A nanobody against a BrnT family toxin

We started from a nanobody of 117 residues, modelled against a BrnT family toxin from Desulfovibrionaceae. Every structure and binding effect described here was computed, and none was measured.

The target sequence: MRFAWDEDKNTSNFYKHGLWLEDAWAVFQGPMTIRVDDRRDYGETRYVALGCLENTIVFLAYALRDGAVRVISMRRANKAERKIYEAEAQV

The starting nanobody: QVQLQESGGGLVQAGGSLRLSCKASGIIVSNLLMTWYRQAPGKERELVALIFVGGDTQTVDSVKGRFTISRDNVQNTVYLEMNNLKPEDTAVYYCNAFDFKTRRDYWGQGTQVTVSS

The predicted pose of the binder on its target:
Amino acid sequence: MRFAWDEDKNTSNFYKHGLWLEDAWAVFQGPMTIRVDDRRDYGETRYVALGCLENTIVFLAYALRDGAVRVISMRRANKAERKIYEAEAQV
Amino acid sequence: QVQLQESGGGLVQAGGSLRLSCKASGIIVSNLLMTWYRQAPGKERELVALIFVGGDTQTVDSVKGRFTISRDNVQNTVYLEMNNLKPEDTAVYYCNAFDFKTRRDYWGQGTQVTVSS
């Protein structure tokens, strides 16, 4: 398996955001706006990205860990984030 | 039929460099998530580097600054440039393409990289 997540976090992400982490693999199919997440020292490189899940622009957090893409959280993008994504995905 | 063919592996001394190639047919490498994995003896296959459809690249922390993934869309080929090689980089290296429509992985046969101390 190339995508992984914590099952308790998957459940809490759904209750909090209405999105399952197990669906995040589909975001990688399309254009993504990716940055290193430098808000904290996580002891590993973490990424944040804007992408698209079934016509919804989402904010995705992940890491490359344990030989896989480890999905940490996913939520719908806010208005400012959507504008950023739309401007960069126009190519 | 999708086919991936790796080449460029071999025996190299520590500190040396190699470039791996993954020639693809049956897919267009710029349309898919392309990935290099490796598998050392007795270990599970692990992700090393990936290149996104949009051209962004990422590498795992253990090879960051030493390995670079790239692609040539004209040759339909993905590369892994490996510099400052270490004995712990010894593994069979595999090219992977992920088909989002079928959720199926396509794998090459692998190419052996052996780094001597």

Residues are numbered sequentially along each chain, without an antibody numbering scheme. The nanobody's CDR3 lay against a target helix, with F100 on the target's W25, F28 and Q29, and R103 also on W25. In CDR2, F52 covered the target's F28, M32 and I34, while Q58 touched the strand residues Y47 and Y62 and hydrogen bonded to the latter.

The framework took part as well. Binder L47 and V60 met the target's L64, and L47 made a backbone hydrogen bond with its G67. Binder D61 and K64 hydrogen bonded to the target's T45, and K64 also to its Y47. All mutations were made in the nanobody, each mutant being built on and compared with the best design so far, which I will call the baseline.

Following Q58N in CDR2, the target was predicted to be bound about as well as by the baseline. The shorter amide kept the hydrogen bond to the target's Y62, stayed against Y47 and Y62, and also touched L64. Nearby, binder D56 met the target's I34. Either amide apparently served, and the baseline stayed as it was.

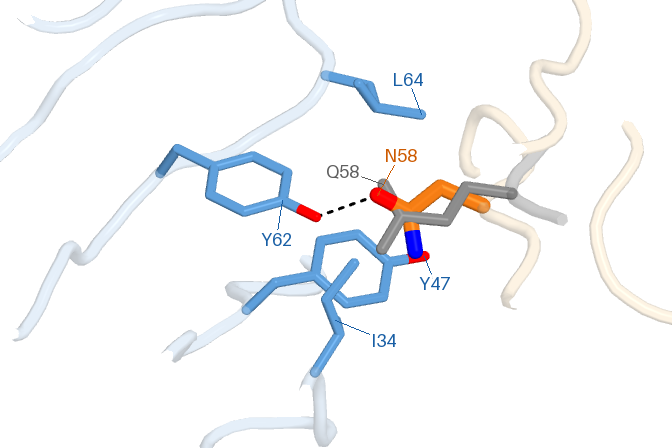
Q58N beside the target's I34, Y47, Y62 and L64, with the old side chain gray, the new one orange and target residues blue, as in all the close-ups. In every panel, a dashed line is a polar contact in that particular model; the text follows the consensus of the predictions, so the two can differ.

For the mutant carrying V53P, also in CDR2, the modelled association was favored over the baseline. Valine had grazed the target's Q29, and proline only brushed F28 and Q29. Elsewhere, binder D56 gained contact with the target's I34, and binder F98 with its F3. Proline restricts the backbone, so it may have held the loop in a useful shape. V53P joined the baseline.

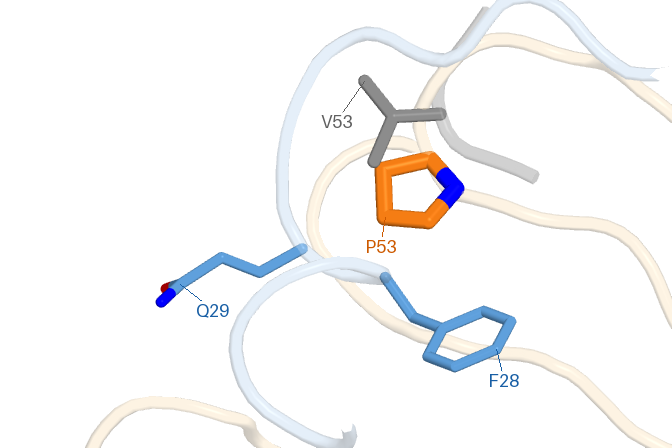
V53P with the target's F28 and Q29.

Computed for N96W with F98R, both in CDR3, was far weaker binding. Binder N96 had been at the fringe of the target's M1, and F98 had rested on M1 and F3. The mutant could not be placed reliably, so there were no new contacts to read. Added bulk or a charge on a greasy patch could each have been responsible. Neither mutation was kept.

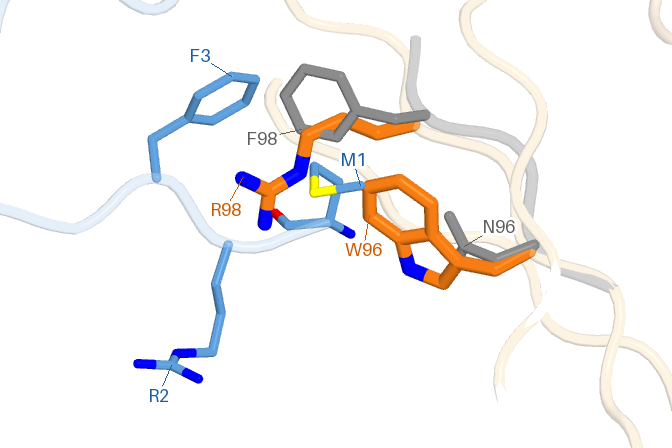
N96W and F98R, laid onto the earlier design's pose, with the target's M1, R2 and F3.

The predicted affinity conferred by F52M with R103K trailed that of the baseline. Methionine still touched the target's F28 and I34, lysine still lay on W25, and binder L33 gained contact with the target's F3. The contacts therefore did not explain the loss. Both mutations replaced a flat group with a flexible chain, perhaps fitting aromatic partners less well. We dropped the pair.

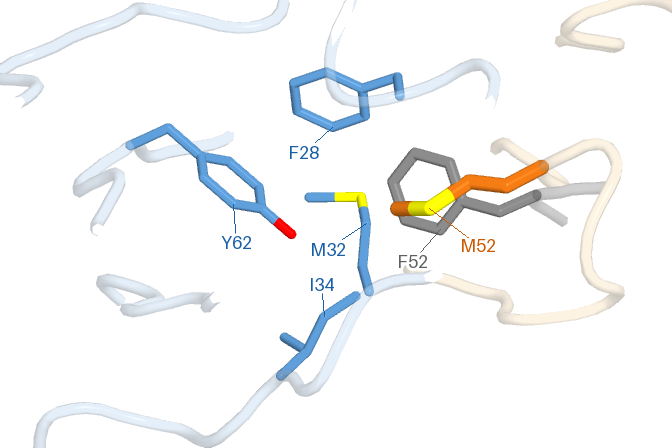
F52M with the target's F28, M32, I34 and Y62.

We evaluated D56N in CDR2, and this mutant was predicted to bind about as strongly as the baseline. Asparagine remained on the target's I34 and added a hydrogen bond to the backbone of M32. Meanwhile binder L33, T35 and L47 left the target's M1, L33 settled on its R2, and binder T35 and Y37 hydrogen bonded to that arginine. The new bonds brought no clear benefit, and the baseline stood.

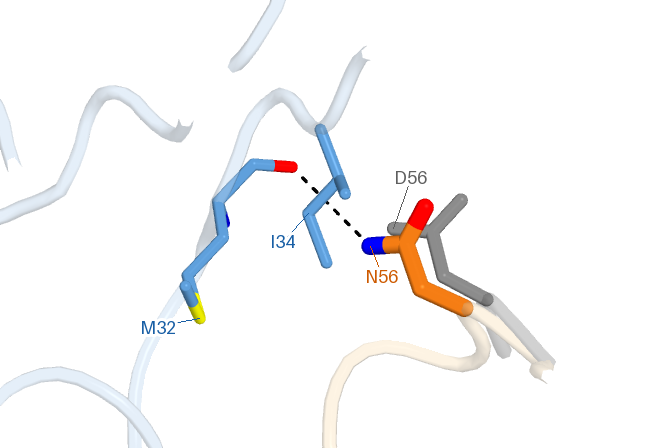
D56N with the target's M32 and I34.

The computed outcome for L33V with F52L was a large loss against the baseline. L33, in CDR1, had touched the target's M1, and F52 had covered its F28 and I34. No dependable binding arrangement emerged. Shrinking two hydrophobic side chains may have left too little surface in contact, though their shares could not be separated. Both were discarded.

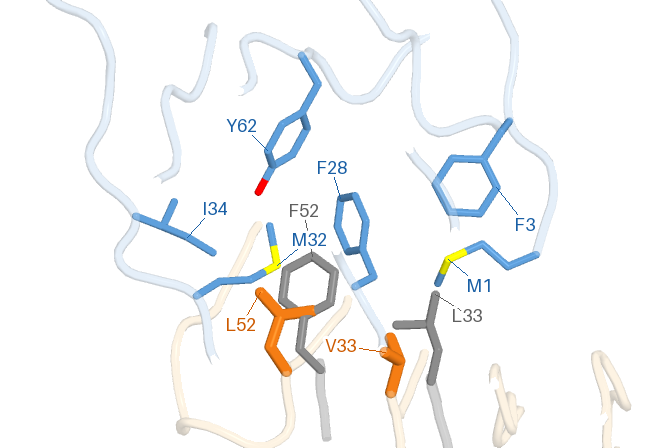
L33V and F52L with the target's M1, F3, F28, M32, I34 and Y62.

With D56N and Q58N together, the target was expected to be bound better than by the baseline. N56 stayed on the target's I34, while N58 kept Y47, Y62 and the hydrogen bond to Y62, and added L64. The binder again shifted from the target's M1 to R2, with T35 and Y37 forming hydrogen bonds there.

Each mutation had been neutral alone, although Q58N was tested before the proline was present. These contact changes had also appeared in the single mutants, so they did not account for the gain. Perhaps the two neighbors fitted better as a pair. Both were carried forward.

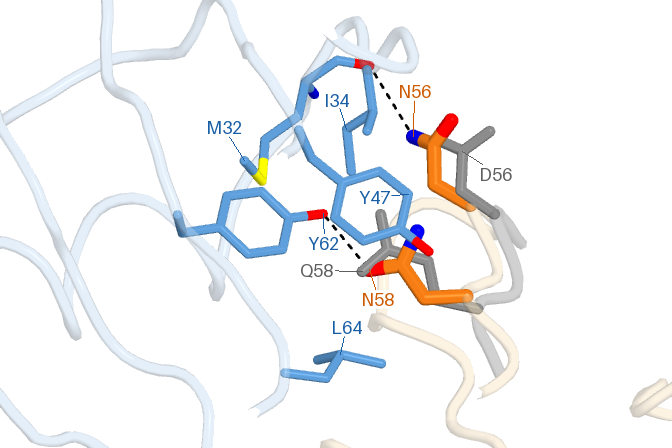
D56N and Q58N with the target's M32, I34, Y47, Y62 and L64.

For the mutant carrying P53F and R103Q, the predicted association was strongly disfavored relative to the baseline. The proline had by now settled against the target's Q29, and the arginine lay on W25. The model found no convincing placement. A large ring could have crowded the helix or changed the loop's shape, and glutamine lacked the positive charge that can favor a tryptophan face. The baseline was unchanged.

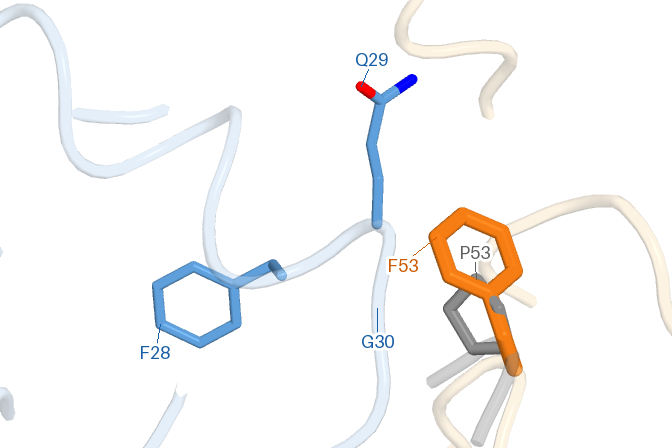
P53F with the target's F28, Q29 and G30.

Computed for T35L in CDR1 with F98L in CDR3 was much weaker binding. Binder T35 had hydrogen bonded to the target's R2, and F98 had lain against R2 and F3. The mutant's position on the target was left uncertain. Leucine could supply neither the hydroxyl nor the aromatic ring, so either mutation may have undermined the hold on the target's N terminus. We kept neither.

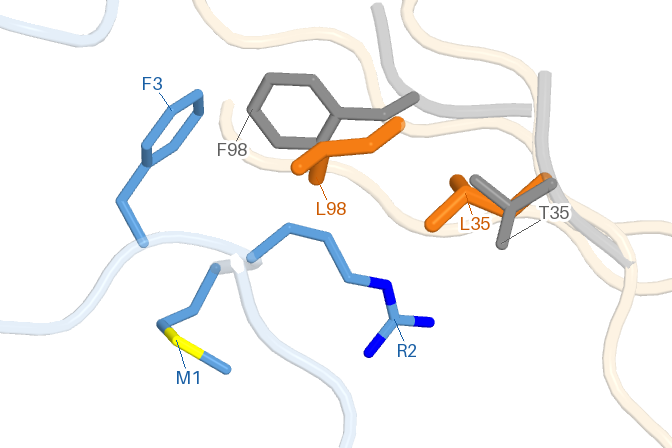
T35L and F98L with the target's M1, R2 and F3.

The modelled affinity conferred by I28A with L32A exceeded that of the baseline. Neither of these CDR1 positions touched the target consistently, before or after, so contacts offered no explanation. Trimming the side chains might have let the loop settle differently, but that is a guess. Both alanines entered the baseline.

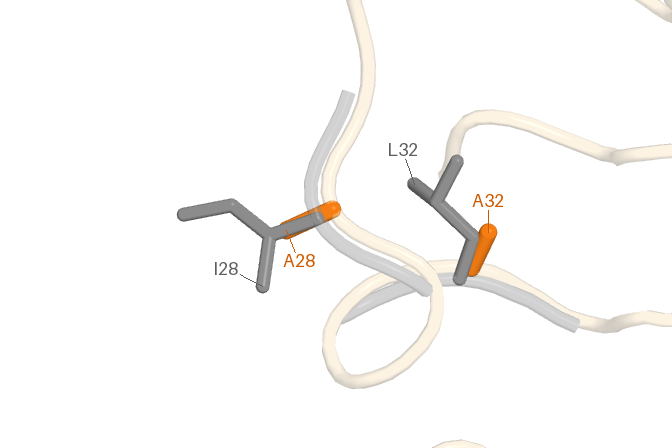
I28A and L32A, with no target residue close enough to be drawn.

We evaluated N58V with F100Y, and this mutant was predicted to bind far more weakly than the baseline. N58 had hydrogen bonded to the target's Y62, and F100 had nestled among its F3, W25, F28 and Q29. No trustworthy complex was obtained. Valine could not make that hydrogen bond, and tyrosine brought a hydroxyl to a largely aromatic site. Either could have been costly, and both were set aside.

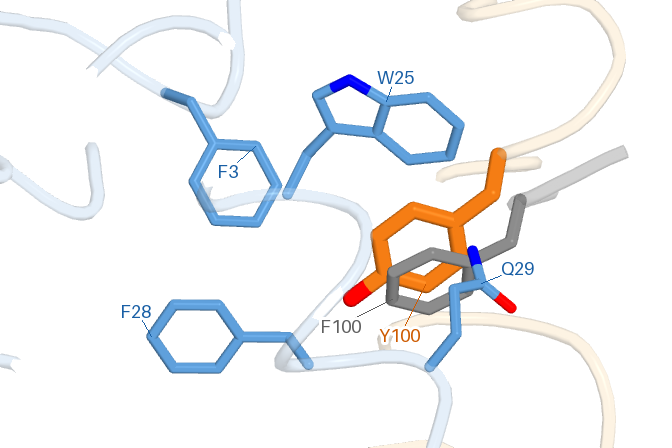
F100Y with the target's F3, W25, F28 and Q29.

The predicted outcome for F52L alone, compared with the baseline, was a loss. Phenylalanine had spanned the target's F28, M32, I34, Y62 and V69, whereas leucine reached only F28. Binder V60 gained the target's L64, but L33 and T35 lost its R2, and F100 lost its F3. Being hydrophobic was apparently not enough to fill this site, and F52 stayed.

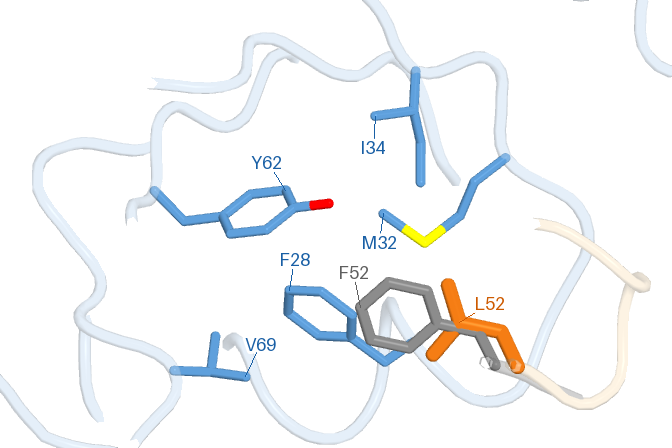
F52L with the target's F28, M32, I34, Y62 and V69.

Following N56V, the target was predicted to be bound worse than by the baseline. Valine still touched the target's I34, but binder F52 lost contact with M32. A greasy side chain might seem a natural partner for isoleucine, yet valine's branching close to the backbone may have disturbed CDR2. We retained the asparagine.

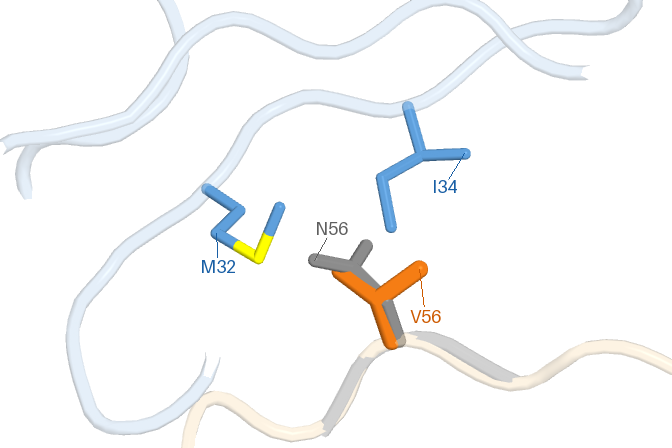
N56V with the target's M32 and I34.

For the mutant carrying N58S and D105E, the computed association was disfavored relative to the baseline. Serine kept the hydrogen bond to the target's Y62 and still touched Y47 and L64, but no longer packed against Y62. In CDR3, the longer glutamate still touched the target's R2 but lost the salt bridge that aspartate had made. New contacts from binder L47 to the target's A68, and from L50 and V60 to its L64, apparently did not compensate. Neither mutation was adopted.

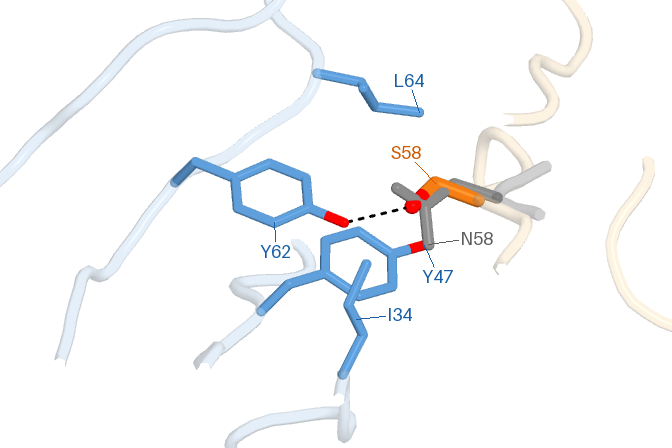
N58S with the target's I34, Y47, Y62 and L64.

Computed for N56D with R103G was weaker binding. Aspartate touched the target's I34 just as asparagine had, while glycine gave up the contact with W25. That loss was a plausible cause, but the mutant also undid half of the earlier asparagine pair, so the blame could not be assigned. The baseline remained.

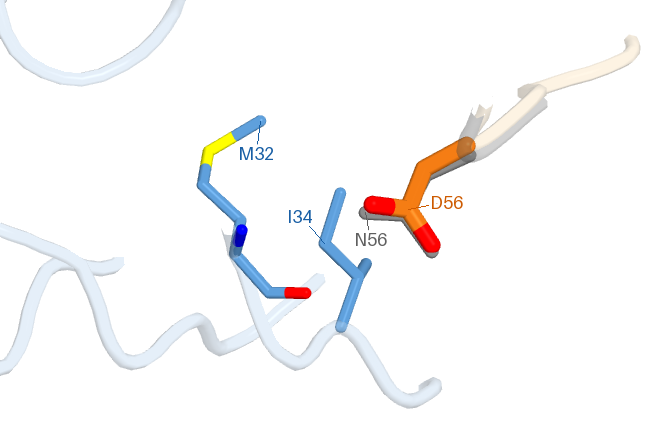
N56D with the target's M32 and I34.

The predicted affinity conferred by F52S trailed far behind that of the baseline. Serine only grazed the target's F28, abandoning M32, I34, Y62 and V69. Binder L33, T35 and Y37 lost the target's R2, while L33, T35 and L47 moved onto its M1. The penalty was greater than with leucine, consistent with a site that needed a large nonpolar group. This mutation was rejected.

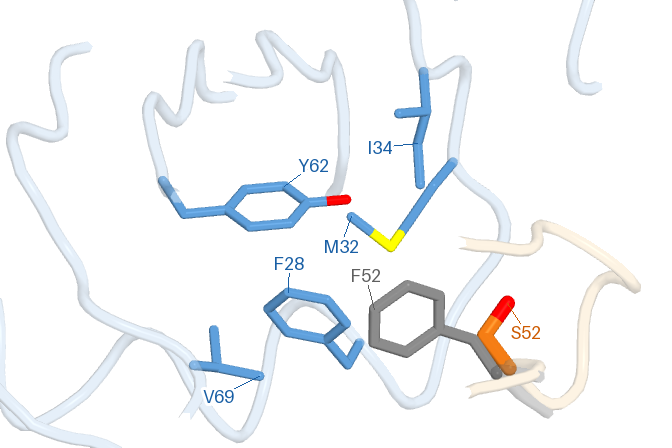
F52S with the target's F28, M32, I34, Y62 and V69.

The best design overall thus carried I28A, L32A, V53P, D56N and Q58N. It was predicted to bind far better than the start, and its interface was modelled with confidence.

Its sequence was: QVQLQESGGGLVQAGGSLRLSCKASGIAVSNALMTWYRQAPGKERELVALIFPGGNTNTVDSVKGRFTISRDNVQNTVYLEMNNLKPEDTAVYYCNAFDFKTRRDYWGQGTQVTVSS

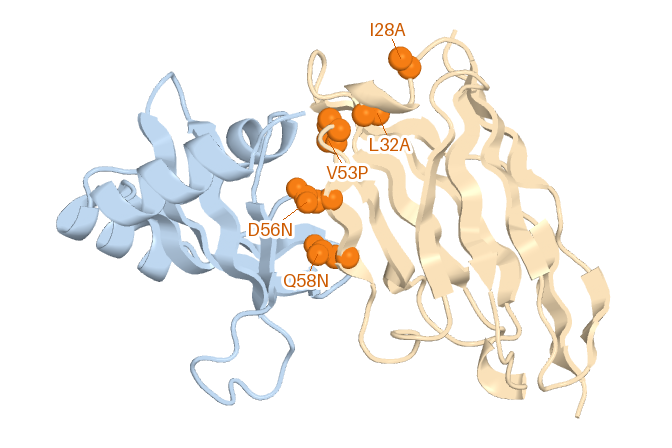
The whole final complex, with the target pale blue, the binder pale orange and the side chains that differ from the start as orange spheres.

So what did this target want? Most clearly, the predictions favored a large aromatic side chain at binder position 52, bridging the target's F28, M32, I34, Y62 and V69. Around it they favored proline at 53 and paired asparagines at 56 and 58, the latter hydrogen bonded to the target's Y62. Away from the interface, they preferred alanines at 28 and 32, tested only together.

The remaining preferences were less certain, because these positions changed only in pairs or not at all. At the target's helix, the predictions favored keeping binder F100 and R103 against W25. At its N terminus, they favored L33 and F98 on the target's R2 and F3, with T35 and Y37 hydrogen bonding to R2 and D105 forming the salt bridge. The predictions argued against smaller side chains at 52, valine at 56, and paired mutations that stripped the rings, hydrogen bonds or charges from these positions.